Researcher: The site on this HicB family antitoxin from Blautia obeum mixes greasy side chains and exposed backbone with charges of both signs. How does a nanobody cover the nonpolar parts without leaving polar groups buried and unpaired?

The target sequence is MNYCIMMKYSAKENCYIVTVPDLPGCMADGKSPNEAYENVKNVIQEWIDTAMAAGRTIPEPSFGQDNF

The starting nanobody, numbered sequentially along its chain, is DVQLQASGGGSVQAGGSLRLSCVASQNISNAFLLGWYRQVPGSQRERVALIQFKRIYYAGSVEGRFTISRDNAKNSIYLQMNNLKPEDSAVYYCRAVTEDDYWGQGTQVTVSS

Here is the predicted structure of the unmutated complex.
């Protein structure tokens, strides 16, 4: 699981929201950065499982894979 | 290609109820994300209620008042909105993410005090 995640704080919702640019519709949130991160890991696995069950191509990690 | 048709908006007095419907042109049972967003002029579109696999999200401002549901046999998503408040007034958009990201045309909800 080497997908880039994007996390931001939402003042309106008072929570951290995480999205996964390479996996459309893959998102989670949490009251803390750790909670949001743990939640998105579970959502990523379920996204992959759903895509495989539907015979869909699973995107390889490409976003945010630049060398630092 | 999935087309989404939203309906059920209208005008209602505060405390009233409305039920939004969104019908997809093809099967959405394997969607990665389904749900409703809303937007008032001058603001960004915000999450209202989402179904993501077995998970359901509600914005805090609507929790306990709104209920999202789906009917896979009818390729439909619903939003039951109870105890409506003026701050719920917005254009409501349904969304489905399958192989691509699809949005409905929007349906106006107007709640008067």
């Amino acid at each position: 699981m080497n997908y880039c995640i994007m996390m931001k704080y939402s003042a309106k919702e008072n929570c951290y929201i995480v999205t996964v640019p390479d996996l459309p519709g893959c998102m989670a949130d949490g009251k803390s950065p750790n909670e949001a991160y743990e939640n998105v890991k579970n959502v990523i696995q379920e996204w992959i499982d759903t895509a495989m069950a539907a015979g869909r191509t699973i995107p390889e990690p490409s976003f945010g894979q630049d060398n630092f | 290609d999935v087309q989404l048709q939203a309906s059920g908006g209208g005008s209602v007095q505060a405390g009233g109820s409305l039920r939004l419907s969104c019908v997809a042109s093809q099967n959405i049972s394997n969607a990665f994300l389904l749900g409703w967003y809303r937007q008032v002029p001058g603001s960004q579109r915000e999450r209202v209620a989402l179904i993501q696999f077995k998970r359901i999200y509600y914005a805090g401002s609507v929790e306990g008042r709104f209920t999202i549901s789906r009917d896979n046999a009818k390729n439909s998503i619903y939003l039951q909105m109870n105890n409506l408040k003026p701050e719920d007034s917005a254009v409501y958009y349904c969304r489905a993410v399958t192989e691509d990201d699809y949005w409905g045309q929007g349906t106006q909800v107007t709640v008067s005090s």

Modeller: Every structure and outcome here is a computed prediction, with no lab measurement behind it. At the start, the binder's Phe32 and Phe53 lie against a target helix around Trp47 and Thr50, while its Gln52 hydrogen-bonds to target backbone. In the framework, binder Glu46 pairs with target Lys12, and binder Arg47 with target Glu13 and Asp29.

Researcher: Take the binder's Leu50→Val with Glu99→Ala. Leu50, in CDR2, grazes target Met27, and Glu99, in CDR3, rests against target Arg56.

Modeller: Computed binding goes down, and no reliable pose emerges. Both side chains shrink and a charge disappears, but either replacement could be responsible. The starting design remains the incumbent, the best so far, on which each candidate is built.

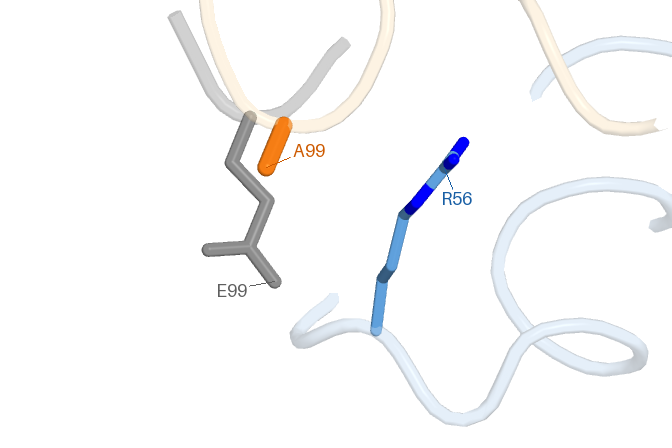
Binder Glu99→Ala near target Arg56, with the old side chain gray, the new one orange and target residues blue. The close-ups each come from a single predicted structure, whose polar contacts are dashed; only those that persist from model to model count as bonds in the text.

Researcher: What about Ala31→Val in CDR1? The alanine has no lasting contact with the target.

Modeller: It is predicted to be harmless. Valine finds no partner either, so its extra carbons probably have nothing to bury against. The incumbent stays.

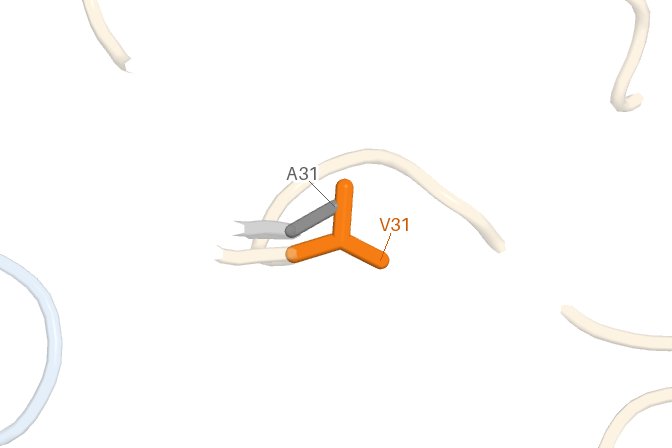
Binder Ala31→Val, with no target residue close enough to draw.

Researcher: Gln52, in CDR2, hydrogen-bonds to the backbone of target Gly25 and Met27 and lies against Met27 and Val43. What does Gln52→Asn do?

Modeller: That candidate is predicted to bind more weakly and is dropped. Asparagine keeps only the bond to Gly25. Being one methylene shorter, it seems to lose its hold on Met27.

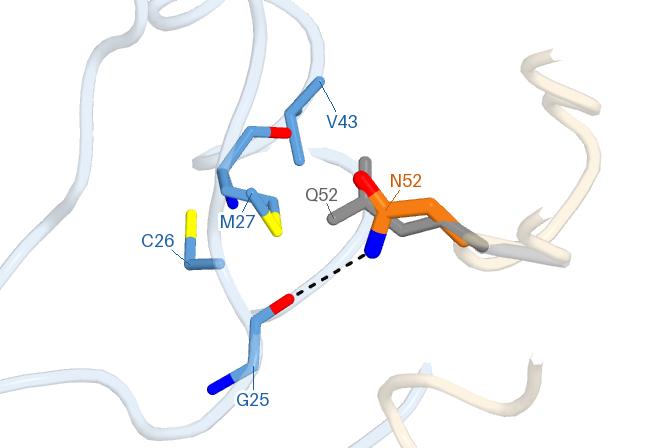
Binder Gln52→Asn beside target Gly25, Cys26, Met27 and Val43.

Researcher: Consider Leu33→Met with Phe53→Tyr. Leu33 covers target Gly25, and Phe53 meets target Val43, Glu46, Trp47 and Thr50.

Modeller: The pair is predicted to be harmful, so the incumbent holds. Methionine only brushes Gly25, and tyrosine loses Val43 while keeping the other helix contacts. Looser nonpolar packing at either position could explain it.

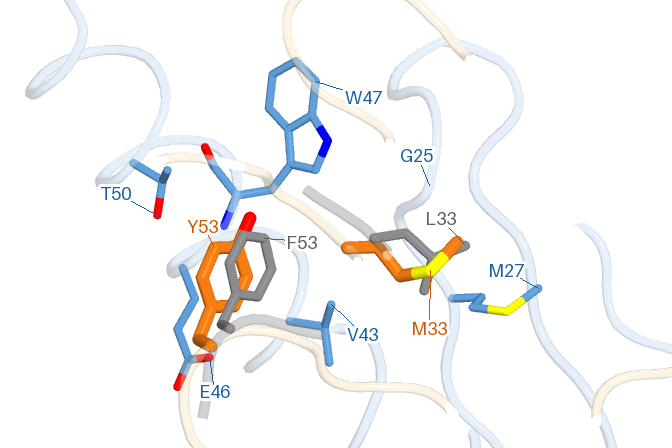
Binder Leu33→Met and Phe53→Tyr with target Gly25, Met27, Val43, Glu46, Trp47 and Thr50.

Researcher: And Glu99→Asp, shortening the acid that rests against target Arg56?

Modeller: Computed binding is about level, and glutamate stays. Aspartate hardly reaches Arg56, which suggests that close packing there contributes little.

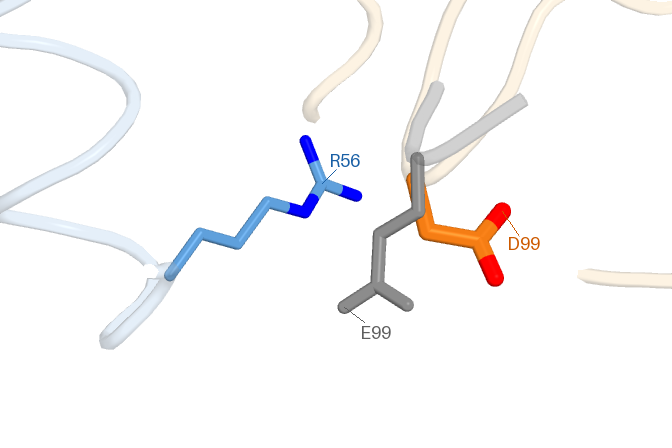
Binder Glu99→Asp near target Arg56.

Researcher: Tyr57, in CDR2, hydrogen-bonds to target Glu13. What happens with Tyr57→Gly?

Modeller: Predicted binding hardly moves, and the incumbent is kept. Glycine makes no lasting contact, binder Arg47 leaves target Ile17, and binder Leu50 settles against target Met27. The hydrogen bond looks dispensable, perhaps because water serves Glu13 equally well.

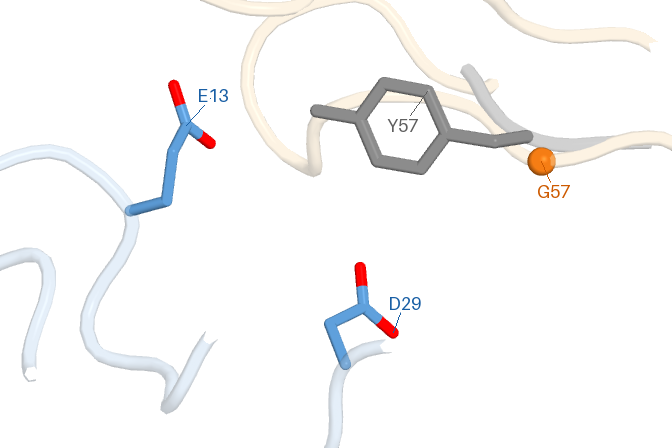
Binder Tyr57→Gly near target Glu13 and Asp29.

Researcher: Arg55, also in CDR2, forms a salt bridge with target Glu46 and leans on target Val43. How does Arg55→Thr fare?

Modeller: It is predicted to be harmless, though it isn't adopted. Threonine loses both contacts. Exposed salt bridges often barely repay the cost of shedding water, and this may be one of them.

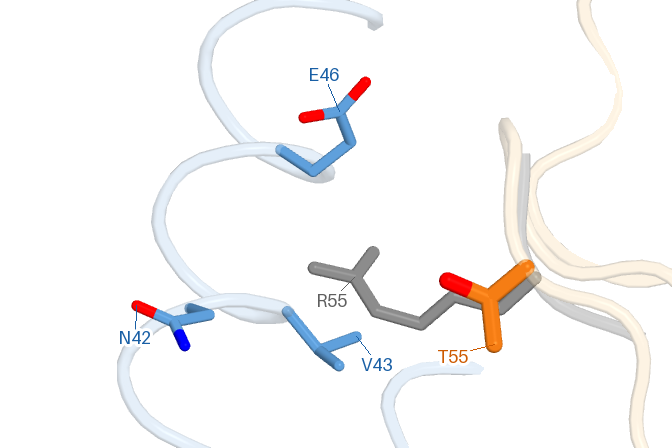
Binder Arg55→Thr near target Asn42, Val43 and Glu46.

Researcher: In CDR1, Asn30 touches target Ala54 and makes a backbone hydrogen bond to target Arg56. What of Asn30→Phe?

Modeller: Computed binding is essentially unchanged, so asparagine remains. Phenylalanine keeps both contacts, though binder Gln52 loses its bond to target Gly25. Position 30 probably works largely through its main chain.

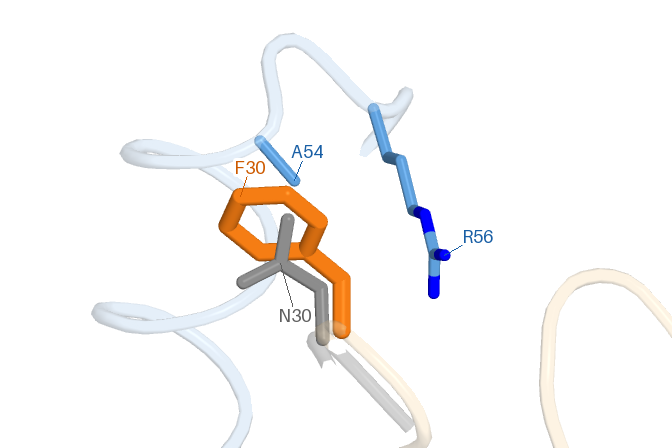
Binder Asn30→Phe beside target Ala54 and Arg56.

Researcher: Suppose Gln52→Val comes with Arg55→Tyr. The glutamine holds the backbone of target Gly25 and Met27, and the arginine pairs with target Glu46.

Modeller: The candidate is predicted to bind about as well as the incumbent, which stays. Those polar links vanish, as does the bond from binder Tyr57 to target Glu13. However, Val52 touches target Met27, Tyr55 touches target Val43, and binder Leu50 and Tyr57 close in on Met27. Nonpolar contact may be compensating, which would fit Asn52 suffering when it lets go of Met27.

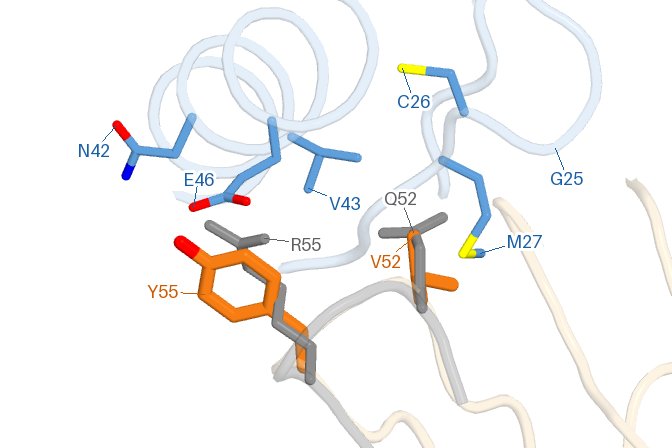
Binder Gln52→Val and Arg55→Tyr with target Gly25, Cys26, Met27, Asn42, Val43 and Glu46.

Researcher: How about Leu33→Tyr with Thr98→Leu? Leu33 sits on target Gly25, and Thr98, in CDR3, skims target Arg56.

Modeller: Computed binding falls, without a dependable pose, and the pair is discarded. A ring may be too bulky against Gly25, but the leucine at 98 could also be at fault.

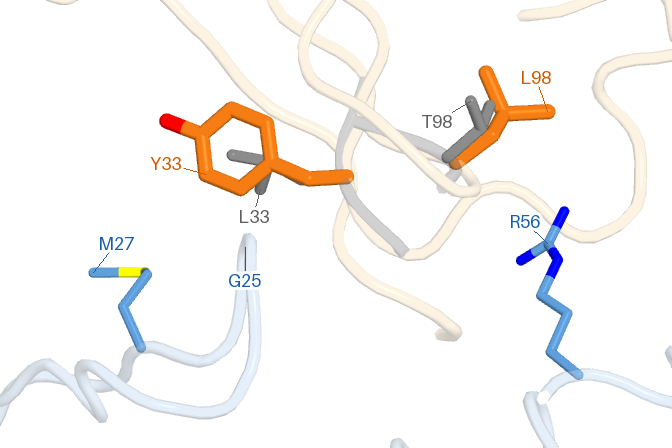
Binder Leu33→Tyr and Thr98→Leu with target Gly25, Met27 and Arg56.

Researcher: Phe32, in CDR1, nestles against target Trp47, Thr50, Ala51 and Arg56. What does Phe32→Lys bring?

Modeller: It is predicted to be very harmful, and phenylalanine stays. There is no trustworthy pose to inspect. Lysine likely fails to replace the ring's broad nonpolar face, while putting a positive charge near Arg56.

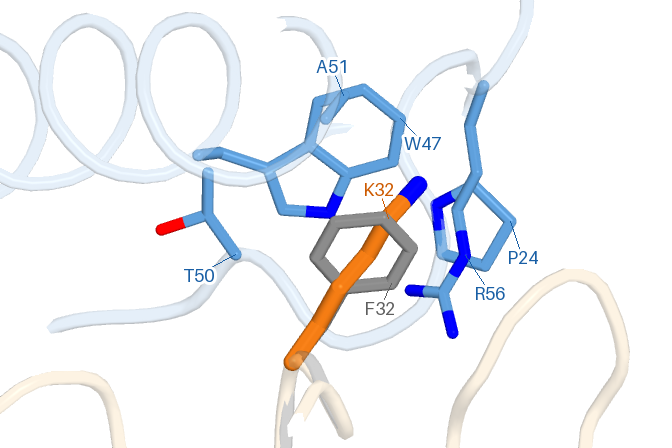
Binder Phe32→Lys, laid onto the earlier design's pose, with target Pro24, Trp47, Thr50, Ala51 and Arg56.

Researcher: Its neighbour on that helix, Phe53, covers target Val43, Glu46, Trp47 and Thr50. What about Phe53→Ser?

Modeller: Computed binding goes up, and this candidate becomes the incumbent. Serine only grazes target Glu46, but binder Phe32 shifts away from target Ala51 and Arg56 to gain Gly25, Val43 and Glu46. Binder Arg55 also comes off Val43. The two rings may have been competing for one patch, so that removing one lets the other seat better.

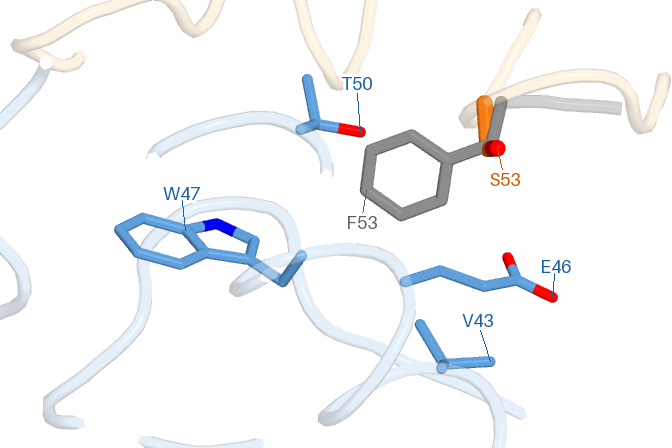
Binder Phe53→Ser beside target Val43, Glu46, Trp47 and Thr50.

Researcher: With Ser53 in place, take Gln52→Thr and Arg95→Ser. Gln52 still bonds to the backbone of target Gly25 and Met27, and Arg95, in CDR3, lightly touches target Pro24, Gly25 and Met27.

Modeller: The pair is predicted to bind far more weakly, with no credible pose, and is rejected. Both long side chains facing that loop are cut back, perhaps leaving it uncovered. Neither can be blamed alone, particularly as valine at 52 is tolerated in another setting.

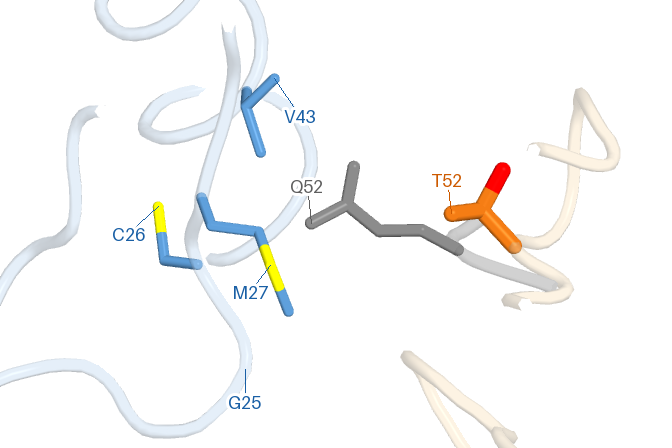
Binder Gln52→Thr, laid onto the earlier design's pose, with target Gly25, Cys26, Met27 and Val43.

Researcher: What does Glu99→Tyr do, where the glutamate's one partner is target Arg56?

Modeller: Predicted binding stays about the same, so Glu99 is retained. Tyrosine reaches target Trp47, Ala51, Arg56, Thr57 and Pro59 and hydrogen-bonds to Thr57, while binder Asn30 loses its backbone bond to Arg56. That loss may offset the gains, but the contacts don't clearly explain the result.

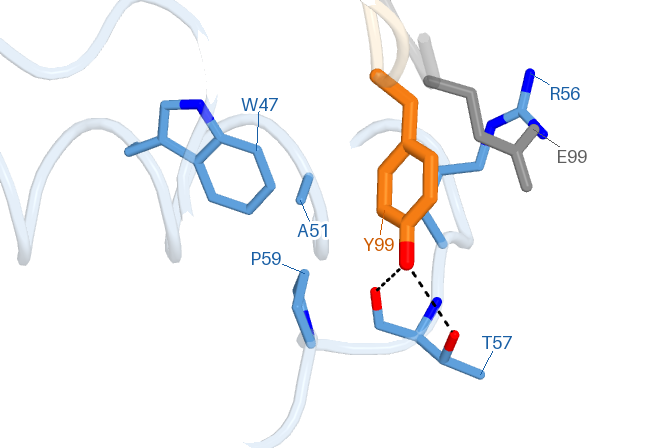
Binder Glu99→Tyr with target Trp47, Ala51, Arg56, Thr57 and Pro59.

Researcher: Ser53 just brushes target Glu46. How does Ser53→Asn compare?

Modeller: It is predicted to be neutral, and serine stays. Asparagine adds a hydrogen bond to that glutamate, yet leaving room for binder Phe32 probably matters more.

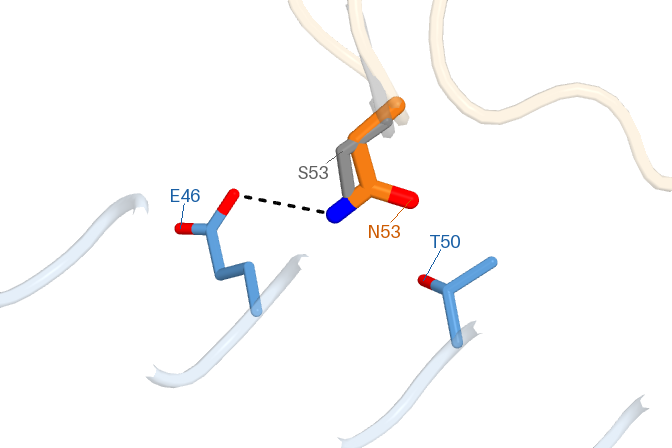
Binder Ser53→Asn near target Glu46 and Thr50.

Researcher: Val97, in CDR3, lies against target Pro24. What follows from Val97→Lys?

Modeller: Computed binding drops sharply, so valine is kept. Lysine still touches Pro24, but binder Phe32 abandons target Gly25, Val43 and Glu46 for Pro24 and Arg56. The long, charged side chain appears to upset the seating that came with Ser53.

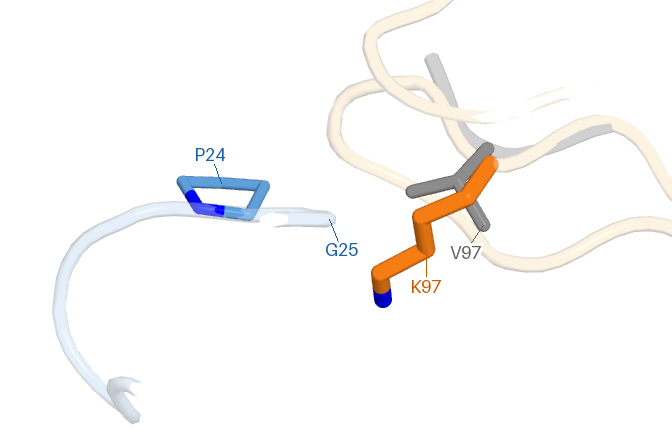
Binder Val97→Lys, with the old binder laid onto the new pose, near target Pro24 and Gly25.

Researcher: Consider Ser53→Thr with Thr98→Val. The old residues make only glancing contact, with target Glu46 and Arg56 respectively.

Modeller: Together they are predicted to be harmless, and the incumbent stands. Thr53 hydrogen-bonds to target Glu46, while Val98 remains at the fringe of Arg56. As with asparagine, the added bond seems to buy little.

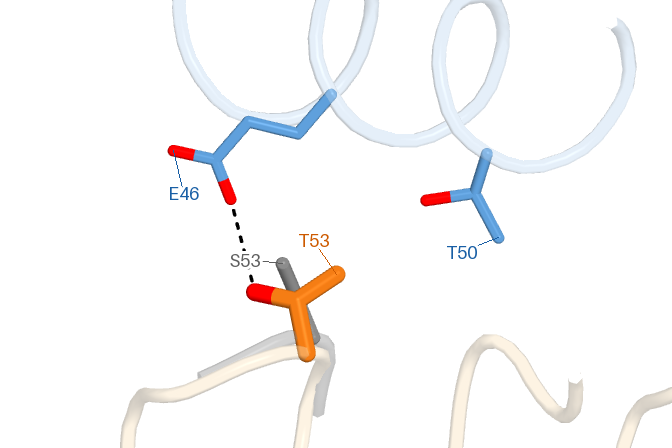
Binder Ser53→Thr near target Glu46 and Thr50.

Researcher: What about Leu50→Tyr with Tyr57→Phe? In the incumbent, Leu50 rests on target Met27 and Tyr57 hydrogen-bonds to target Glu13.

Modeller: This candidate is predicted to bind more tightly and takes over as the incumbent. Tyr50 lies against Met27, while Phe57 loses the hydrogen bond and only skims target Glu13 and Asp29. Aromatic rings suit methionine's polarizable sulfur, which offers a plausible reason, but neither replacement is tested alone.

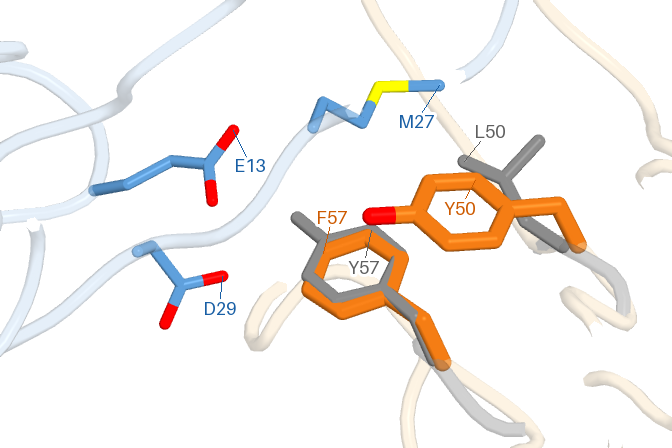
Binder Leu50→Tyr and Tyr57→Phe with target Glu13, Met27 and Asp29.

Researcher: And Asn30→Asp, where the asparagine touches target Ala54 and makes its backbone bond to target Arg56?

Modeller: Computed binding shows no real change, and Asn30 stays. Aspartate keeps both contacts and adds a salt bridge to Arg56. Again, the side chain here seems to matter little.

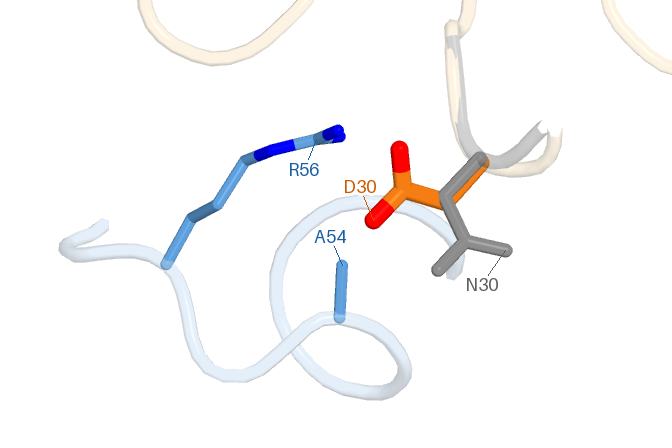
Binder Asn30→Asp beside target Ala54 and Arg56.

Researcher: Which design comes out best overall?

Modeller: The one carrying Leu50→Tyr, Phe53→Ser and Tyr57→Phe. It is predicted to bind far more tightly than the start, although confidence in its modelled interface is only moderate.

Its sequence is DVQLQASGGGSVQAGGSLRLSCVASQNISNAFLLGWYRQVPGSQRERVAYIQSKRIFYAGSVEGRFTISRDNAKNSIYLQMNNLKPEDSAVYYCRAVTEDDYWGQGTQVTVSS

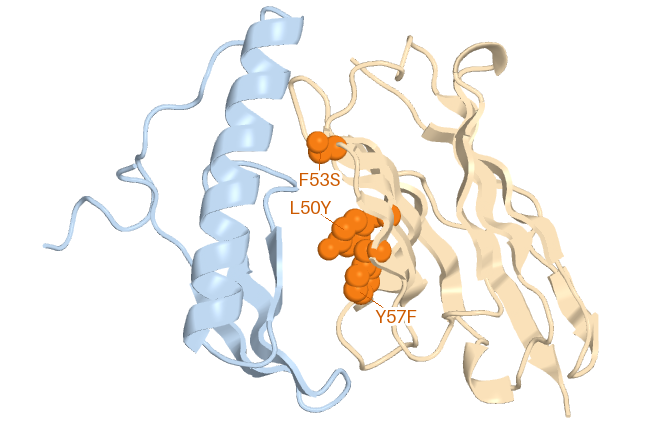
The final complex, with the target pale blue, the binder pale orange and the side chains that differ from the start as orange spheres.

Researcher: So what does this target want from a binder?

Modeller: The predictions favor a well-seated nonpolar core. Binder Phe32 supplies a ring spanning target Gly25 and the helix face from Val43 to Thr50, and a small polar residue at binder position 53 leaves it room. Over the target's Pro24 and Gly25, they favor keeping the binder's Val97 and Leu33, though the evidence for Leu33 comes only from paired replacements. Target Met27 appears to want cover, provided by binder Tyr50, which arrives together with Phe57, and by Gln52 reaching its backbone.

The framework salt bridges, from binder Glu46 and Arg47, persist in the final model but are untested. Around the rim, binder positions 30, 31, 55, 57 and 99 accept single replacements, and extra polar links at 30, 53 or 99 bring no clear predicted gain. The predictions argue against lysine at binder position 32 or 97, a second bulky ring at 53, asparagine at 52, and shortening Gln52 and Arg95 together.